# Mutations in a nanobody designed against UPF0235 protein HUU60_11145

The target was the bacterial UPF0235 protein HUU60_11145.

Target sequence: MVIKVKVIPRSAKNSLEETADGSYVARVTAPPIEGAANEAVIKLLAEHFDAAKSRIKLLSGAKSRMKRFELCE

Starting nanobody, numbered sequentially along the chain: EVQLVESGGGLVQPGGSLTLSCAASGSISIFPNMAWYRQAPGKKRELVAGIKWSGRTKYMDSVKGRFTISRDNAKNSVYLQMNSLRAEDTAVYYCAASKKGRSSYFSYWGQGTLVTVSS

The predicted pose of the binder on its target:
Amino acid sequence: MVIKVKVIPRSAKNSLEETADGSYVARVTAPPIEGAANEAVIKLLAEHFDAAKSRIKLLSGAKSRMKRFELCE
Amino acid sequence: EVQLVESGGGLVQPGGSLTLSCAASGSISIFPNMAWYRQAPGKKRELVAGIKWSGRTKYMDSVKGRFTISRDNAKNSVYLQMNSLRAEDTAVYYCAASKKGRSSYFSYWGQGTLVTVSS
């Protein structure tokens, strides 16, 4: 399953919200450094779906605010 | 708009079995949390079983070993297999869903399906 996530770095809190079209907005406290923000989003997705981080793979957008992740069943 | 539609309720004898189904329609949203609740006449609505997207489950004590909750993530559907039914299981059963992974509050509810366990 593939989901789209808009990432907003340097936020006051870590949060994850679903939008009306089934995509997500992730607010992360991490700086907009590629690895830090990506790891923070993976953690949020893991908590949200109650799934191991290894079930979540970044597919595209490693250097973009618009990222695509795969949630492996 | 998301709609939850339950099915599979009916009249069954004690010791019998039923399978309840609930399908989410009109949405591509993924529900991190889905559950079955029930409410008997004059009683508070109570959680029967819950299931997360990951497949992790929980059950109220009185149904453990008799009821099994499952879900099909591709269909946004949740099921309740009810075995060894007892008269005290008689209730309206409601499908519930949440878009919030860490919330115990369910914002989406079905209309309910009646289960009657009687001789």

All structures and changes in binding described here were predicted by computation, and none was measured experimentally.

## Trial 1: W53→F/K100→H

Predicted affinity fell when W53→F in the nanobody's CDR2 was combined with K100→H in CDR3. The pair reduced the size of an aromatic side chain and replaced a flexible cation with a mostly neutral ring. Neither the starting nanobody nor the variant could be placed reliably on the target, so contacts offered no explanation. The starting sequence remained the working design.

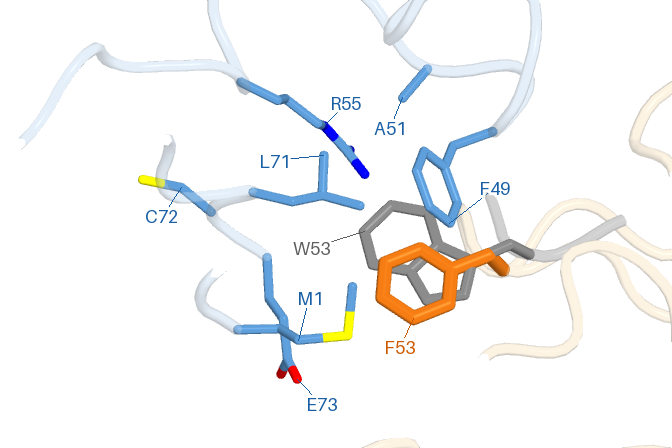
Binder mutation W53→F, with the old side chain in gray, the new one in orange and target residues, including F49, A51, R55 and L71, in blue. Each close-up shows one of several predicted models, with close polar atoms joined by dashes; the text counts only contacts that most of the models share.

## Trial 2: G101→E

G101→E, in CDR3, was predicted to be tolerated, leaving the design about level with the start. Glutamate added a negative charge and restricted a backbone that glycine had left flexible. The binding mode remained uncertain, and the mutation was not carried forward.

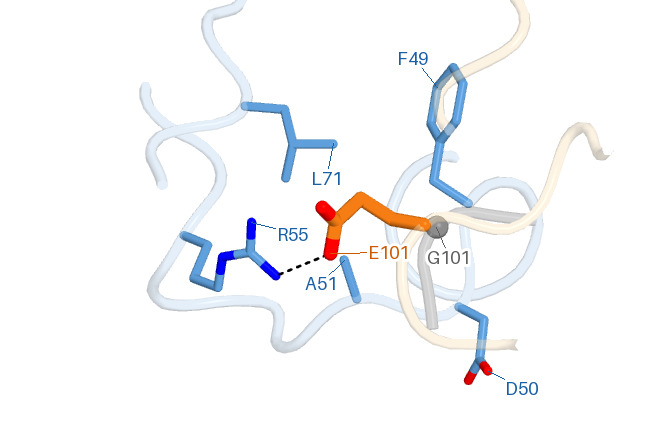
G101→E, with the earlier binder superimposed on the new pose and target residues F49, D50, A51, R55 and L71 drawn.

## Trial 3: W53→A/G101→S

The calculation disfavored W53→A/G101→S. Alanine removed the whole indole ring from CDR2, while serine added a small polar group to CDR3. Since position 101 had accepted glutamate, the loss of tryptophan was the likelier cause, although neither a single mutant nor a dependable pose confirmed this.

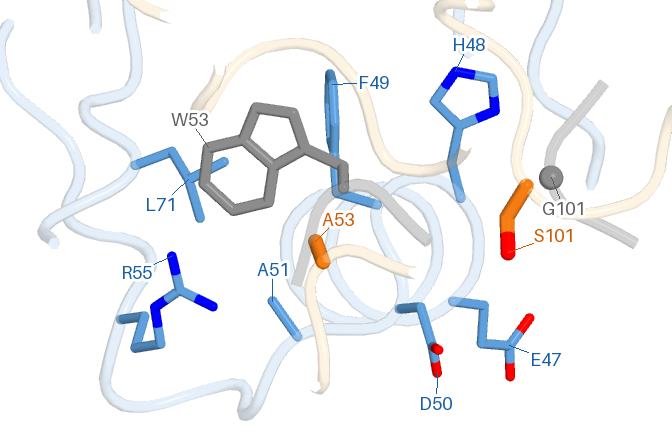
W53→A/G101→S, shown with target residues including H48, F49, D50 and R55.

## Trial 4: K52→R/W53→L

Changing adjacent CDR2 residues with K52→R/W53→L was predicted to be harmful. Position 52 stayed cationic and position 53 stayed hydrophobic, so preserving those broad properties was apparently insufficient. Side-chain shape may have mattered, but the modelled complex was too uncertain to show how.

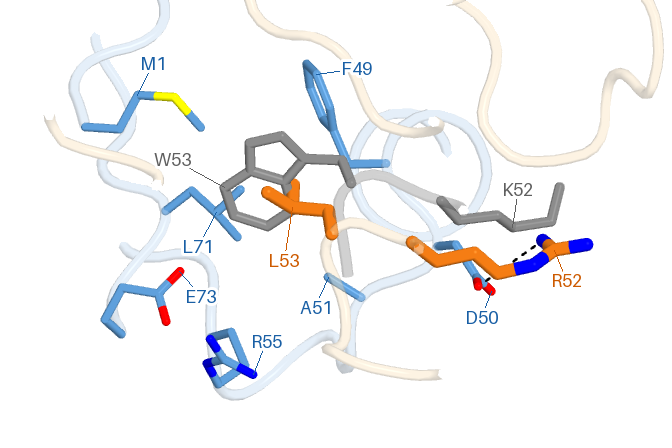
K52→R/W53→L, shown with target residues including F49, D50, A51 and L71.

## Trial 5: R56→N/G101→S

Predicted affinity was essentially unchanged by R56→N/G101→S. The variant exchanged a CDR2 cation for a shorter, neutral amide and again placed serine in CDR3, without settling into a defined orientation. Its neutrality added to the suspicion that W53→A had caused the loss in trial 3. Neither mutation was kept.

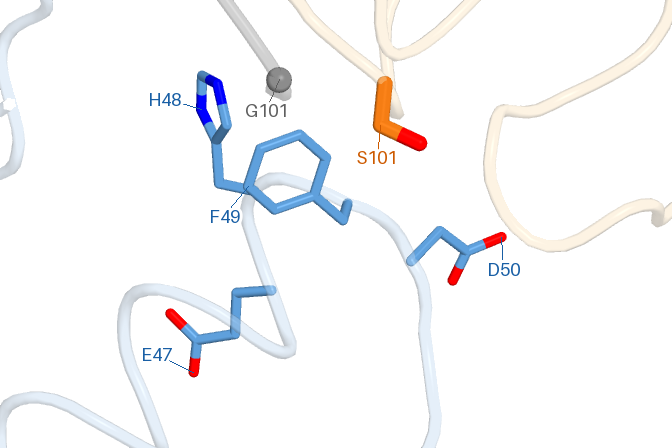
The G101→S site with target residues E47, H48, F49 and D50.

## Trial 6: I30→W

I30→W, in CDR1, was predicted to be damaging. A branched aliphatic side chain gave way to a much larger, flat aromatic one. Extra hydrophobic surface therefore brought no computed benefit here, though no trustworthy contacts were available to show whether crowding was responsible.

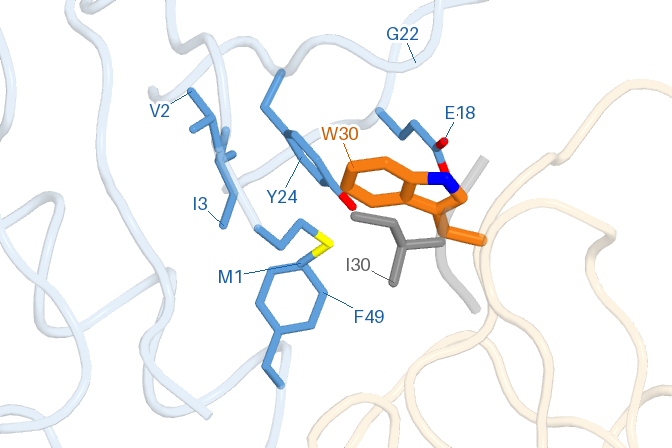
I30→W, shown with target residues including M1, I3, Y24 and F49.

## Trial 7: W53→M

With W53→M alone, predicted affinity was lower than for the working design. Methionine retained hydrophobic character but lacked the broad, rigid face of tryptophan. The placement of the nanobody was still unresolved, but this isolated change, alongside the variants carrying phenylalanine, alanine and leucine, suggested that CDR2 benefited from the indole itself.

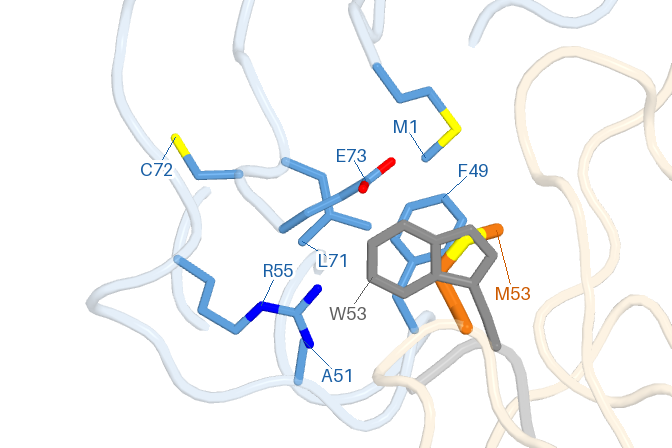
W53→M, shown with target residues including F49, A51, R55 and L71.

## Trial 8: R56→Y/K99→T

R56→Y/K99→T lowered predicted affinity. It removed positive charges from both CDR2 and CDR3, introducing an aromatic ring in the former and a short, branched alcohol in the latter. No credible interface emerged, and the effects of the two mutations could not be separated.

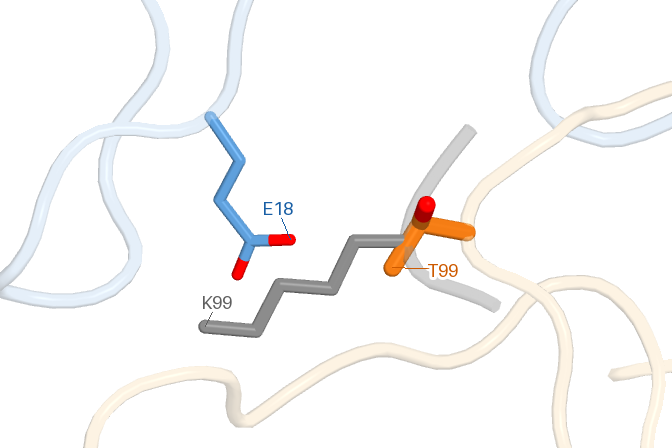
The K99→T site with target residue E18.

## Trial 9: P32→N/K99→H

The pair P32→N/K99→H was disfavored by the calculation. Asparagine released the backbone constraint that proline imposed on CDR1, and histidine largely removed the charge at CDR3 position 99. Either could have been costly, and the uncertain pose did not distinguish between them.

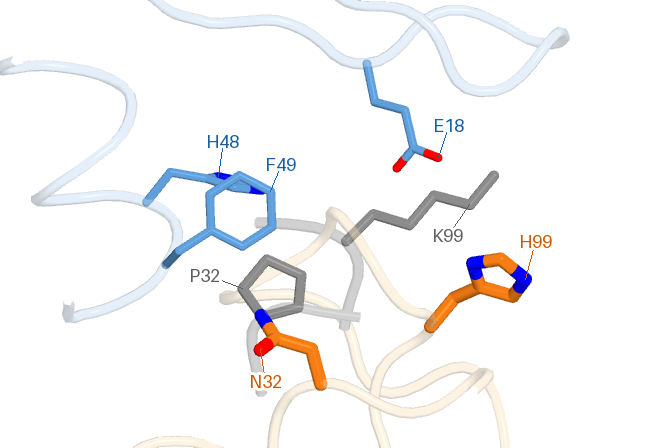
P32→N/K99→H, shown with target residues E18, H48 and F49.

## Trial 10: I30→N

Predicted affinity fell with I30→N, which put a polar amide of similar size in place of the CDR1 isoleucine. Together with trial 6, this suggested a preference for aliphatic character at position 30. That inference rested on side-chain chemistry alone, because contacts could not be assigned.

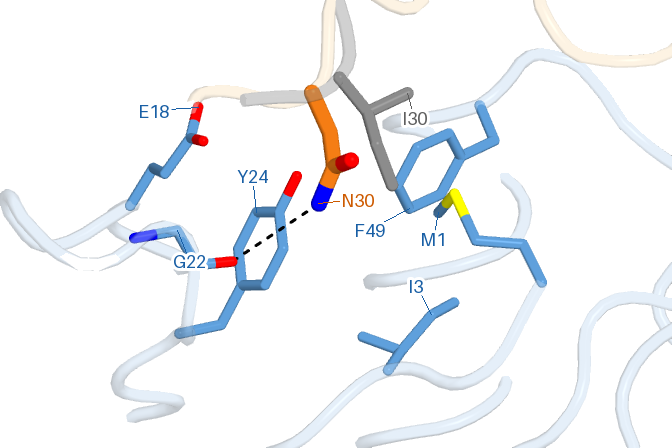
I30→N, shown with target residues including M1, I3, E18 and F49.

## Trial 11: S54→Q

The CDR2 mutation S54→Q was predicted to be harmful. Glutamine preserved the ability to form hydrogen bonds but carried its polar group farther from the backbone, next to the binder's W53. Without a well-defined complex, the reason for the loss remained open.

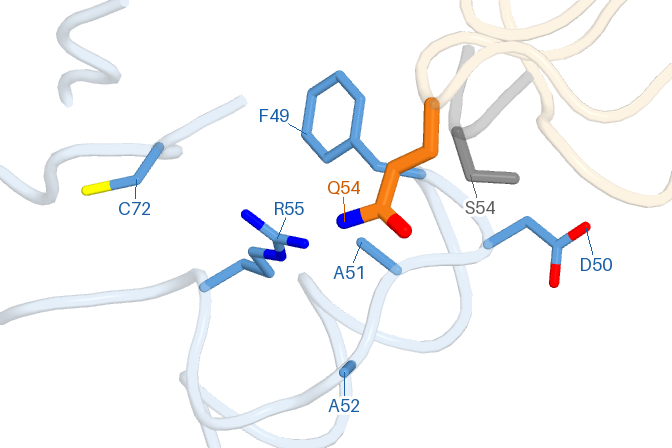
S54→Q, shown with target residues including F49, D50, A51 and R55.

## Trial 12: S54→K/G101→Q

S54→K/G101→Q was predicted to be harmless, though it offered no advantage. Lysine added length and charge to CDR2, and glutamine added an amide to CDR3. The result argued against a simple size limit at position 54, unless the second mutation compensated for the first. The binding geometry stayed ambiguous, and the variant was set aside.

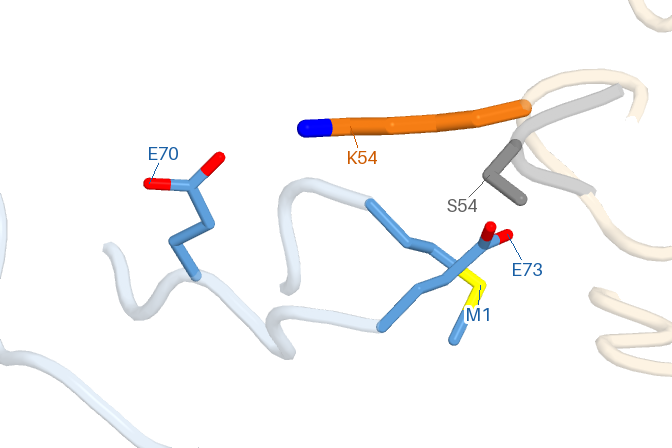
S54→K, with the earlier binder overlaid on the new pose and target residues M1, E70 and E73 drawn.

## Trial 13: K99→Y

K99→Y gave a lower predicted affinity. Like the threonine and histidine variants, it gave up a long cationic side chain in CDR3, this time with no accompanying mutation. Positive charge or flexible reach thus appeared useful at position 99, although no partner on the target could be identified with confidence. The working design was still the starting sequence.

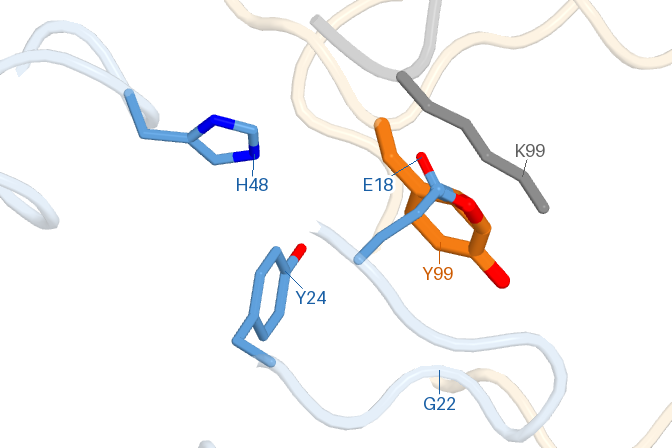
K99→Y, shown with target residues E18, G22, Y24 and H48.

## Trial 14: I30→K/K99→R

Predicted affinity rose with I30→K/K99→R, and this variant became the working design. Unlike its parent, it adopted a well-defined pose. In CDR1, K30 packed against target M1 and F49, and its backbone formed a hydrogen bond to target E18. The methylene groups of lysine plausibly supplied an aliphatic surface that asparagine lacked, without the bulk of tryptophan.

In CDR3, R99 made only glancing contact with target E18, T19 and H48. Arginine kept a positive charge near the acidic E18, consistent with the earlier losses when that charge was removed. These light contacts did not explain the gain by themselves, however, and neither mutation was tested alone.

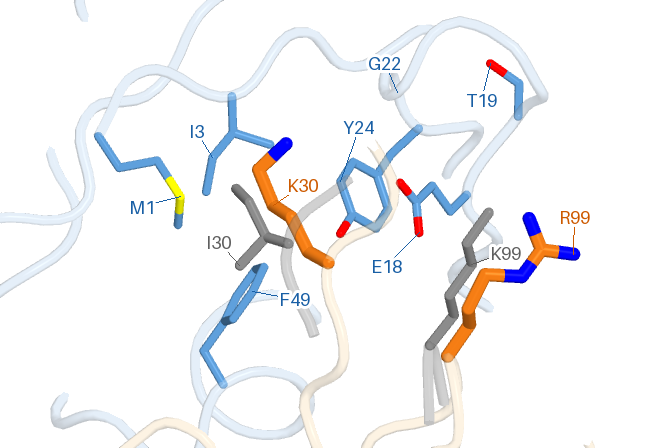
I30→K/K99→R, shown with target residues including M1, E18, T19 and F49.

## Trial 15: K30→G/P32→L

K30→G/P32→L was predicted to be severely damaging. In the working design, K30 had rested against target M1 and F49, and P32 against target H48. After these CDR1 mutations, the nanobody no longer had a reliable position on the target.

Glycine eliminated the side chain that provided the packing at position 30, and leucine replaced a compact, rigid ring at position 32. Both changes could also have loosened the loop, so lost packing and greater flexibility were plausible causes, with the share of each mutation unknown. The working design kept K30 and P32.

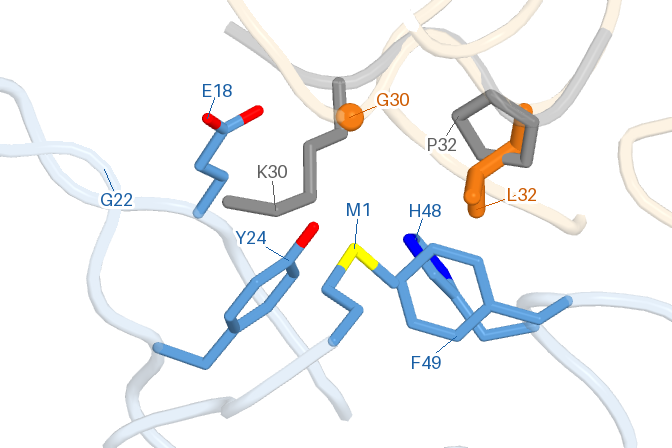
K30→G/P32→L, with the variant superimposed on the earlier design's pose and target residues including M1, E18, H48 and F49 drawn.

## Trial 16: S29→F

The single CDR1 mutation S29→F was predicted to be advantageous. Serine had only grazed target E18, whereas phenylalanine packed against both E18 and A20, where a target strand ran into a loop. The larger ring probably reached nonpolar surface that serine could not cover, such as the glutamate methylenes and the alanine methyl group. F29 joined K30 and R99 in the working design.

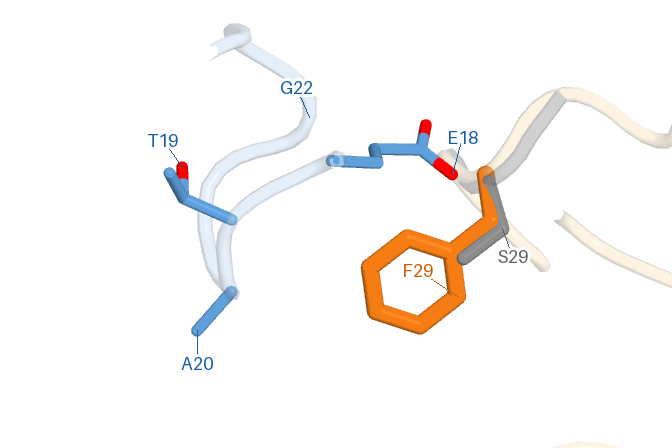
S29→F, shown with target residues E18, T19, A20 and G22.

## Trial 17: K30→I/S54→G

The calculation favored K30→I/S54→G, and both mutations were retained. The restored I30 packed against target M1 and F49, as lysine had, but without the backbone hydrogen bond to E18. A fully nonpolar side chain was a reasonable match for these hydrophobic partners.

In CDR2, S54 had lain against target D50 and formed hydrogen bonds to its side chain and backbone. G54 instead used its own backbone to hydrogen-bond with the backbone of target F49 and with target R55. Removing the side chain may have let the loop sit closer or adopt a conformation that suited glycine.

Contacts also shifted elsewhere. The binder's W53 gained packing against target A51 and R55, and its P32 against target F49. In exchange, F29 lost its packing against target E18 and A20, and R99 lost a salt bridge to E18 that had been present in the preceding working design. The net predicted gain could not be assigned to either mutation alone.

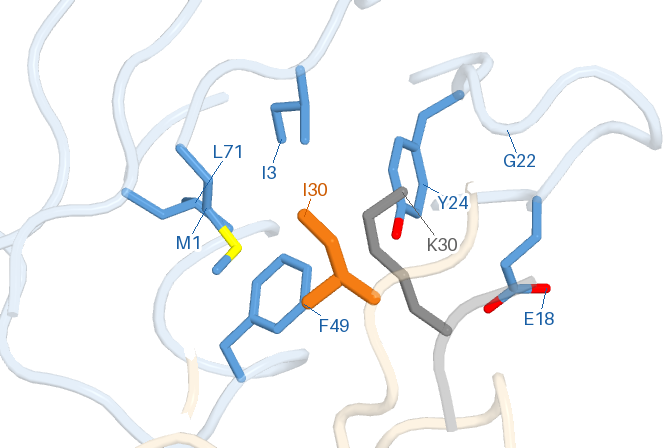
The K30→I site with target residues including M1, I3, E18 and F49.

## The design carrying S29→F/S54→G/K99→R

The best design overall came from trial 17. Because position 30 had returned to isoleucine, it differed from the starting nanobody only by S29→F/S54→G/K99→R. Its predicted affinity was far higher than at the start, and its interface was modelled with confidence.

Final sequence: EVQLVESGGGLVQPGGSLTLSCAASGSIFIFPNMAWYRQAPGKKRELVAGIKWGGRTKYMDSVKGRFTISRDNAKNSVYLQMNSLRAEDTAVYYCAASRKGRSSYFSYWGQGTLVTVSS

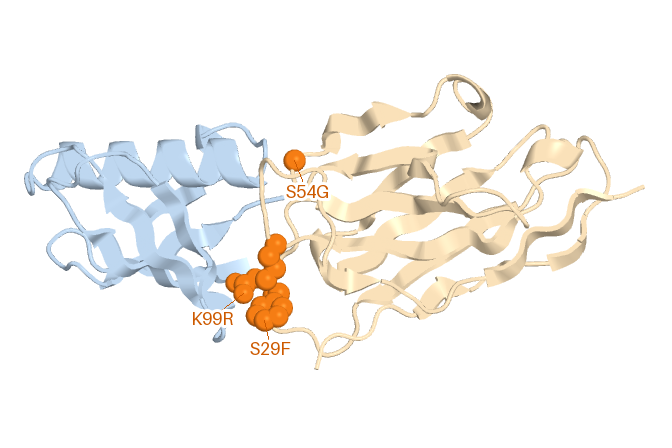
The whole final complex, with the target in pale blue, the binder in pale orange and side chains that differ from the start as orange spheres.

## What the predictions favored against this target

The predictions favored nonpolar packing around target F49, supplied by CDR1 and CDR2 together. The binder's I30 covered target M1 and F49, P32 met H48 and F49, and W53 spanned F49, A51, R55 and L71. The preferred side chains were isoleucine or lysine at position 30, proline at 32 and tryptophan at 53. Nearby, the binder's I28 and F29 lay against target loop residues D21 and G22, respectively. Phenylalanine was favored over serine at 29, although its partners later changed. Glycine at 54, introduced only alongside another mutation, supported backbone hydrogen bonding to the target.

Around this core, the favored design matched the target's acidic residues with long cationic side chains. Its K52 and R56 packed against target D50, with R56 forming a salt bridge, although a variant with asparagine at 56 had been tolerated in the starting background. K100 formed a salt bridge with target E18, while R99 packed against E18 and made hydrogen bonds with target T19 and H48. Framework residue N73 added a hydrogen bond to target E73.

On these predictions, the changes to avoid were replacing W53, placing tryptophan or asparagine at 30, placing glutamine at 54 and removing the positive charge at 99. Giving up the side chain at 30 together with the proline at 32 was especially disfavored.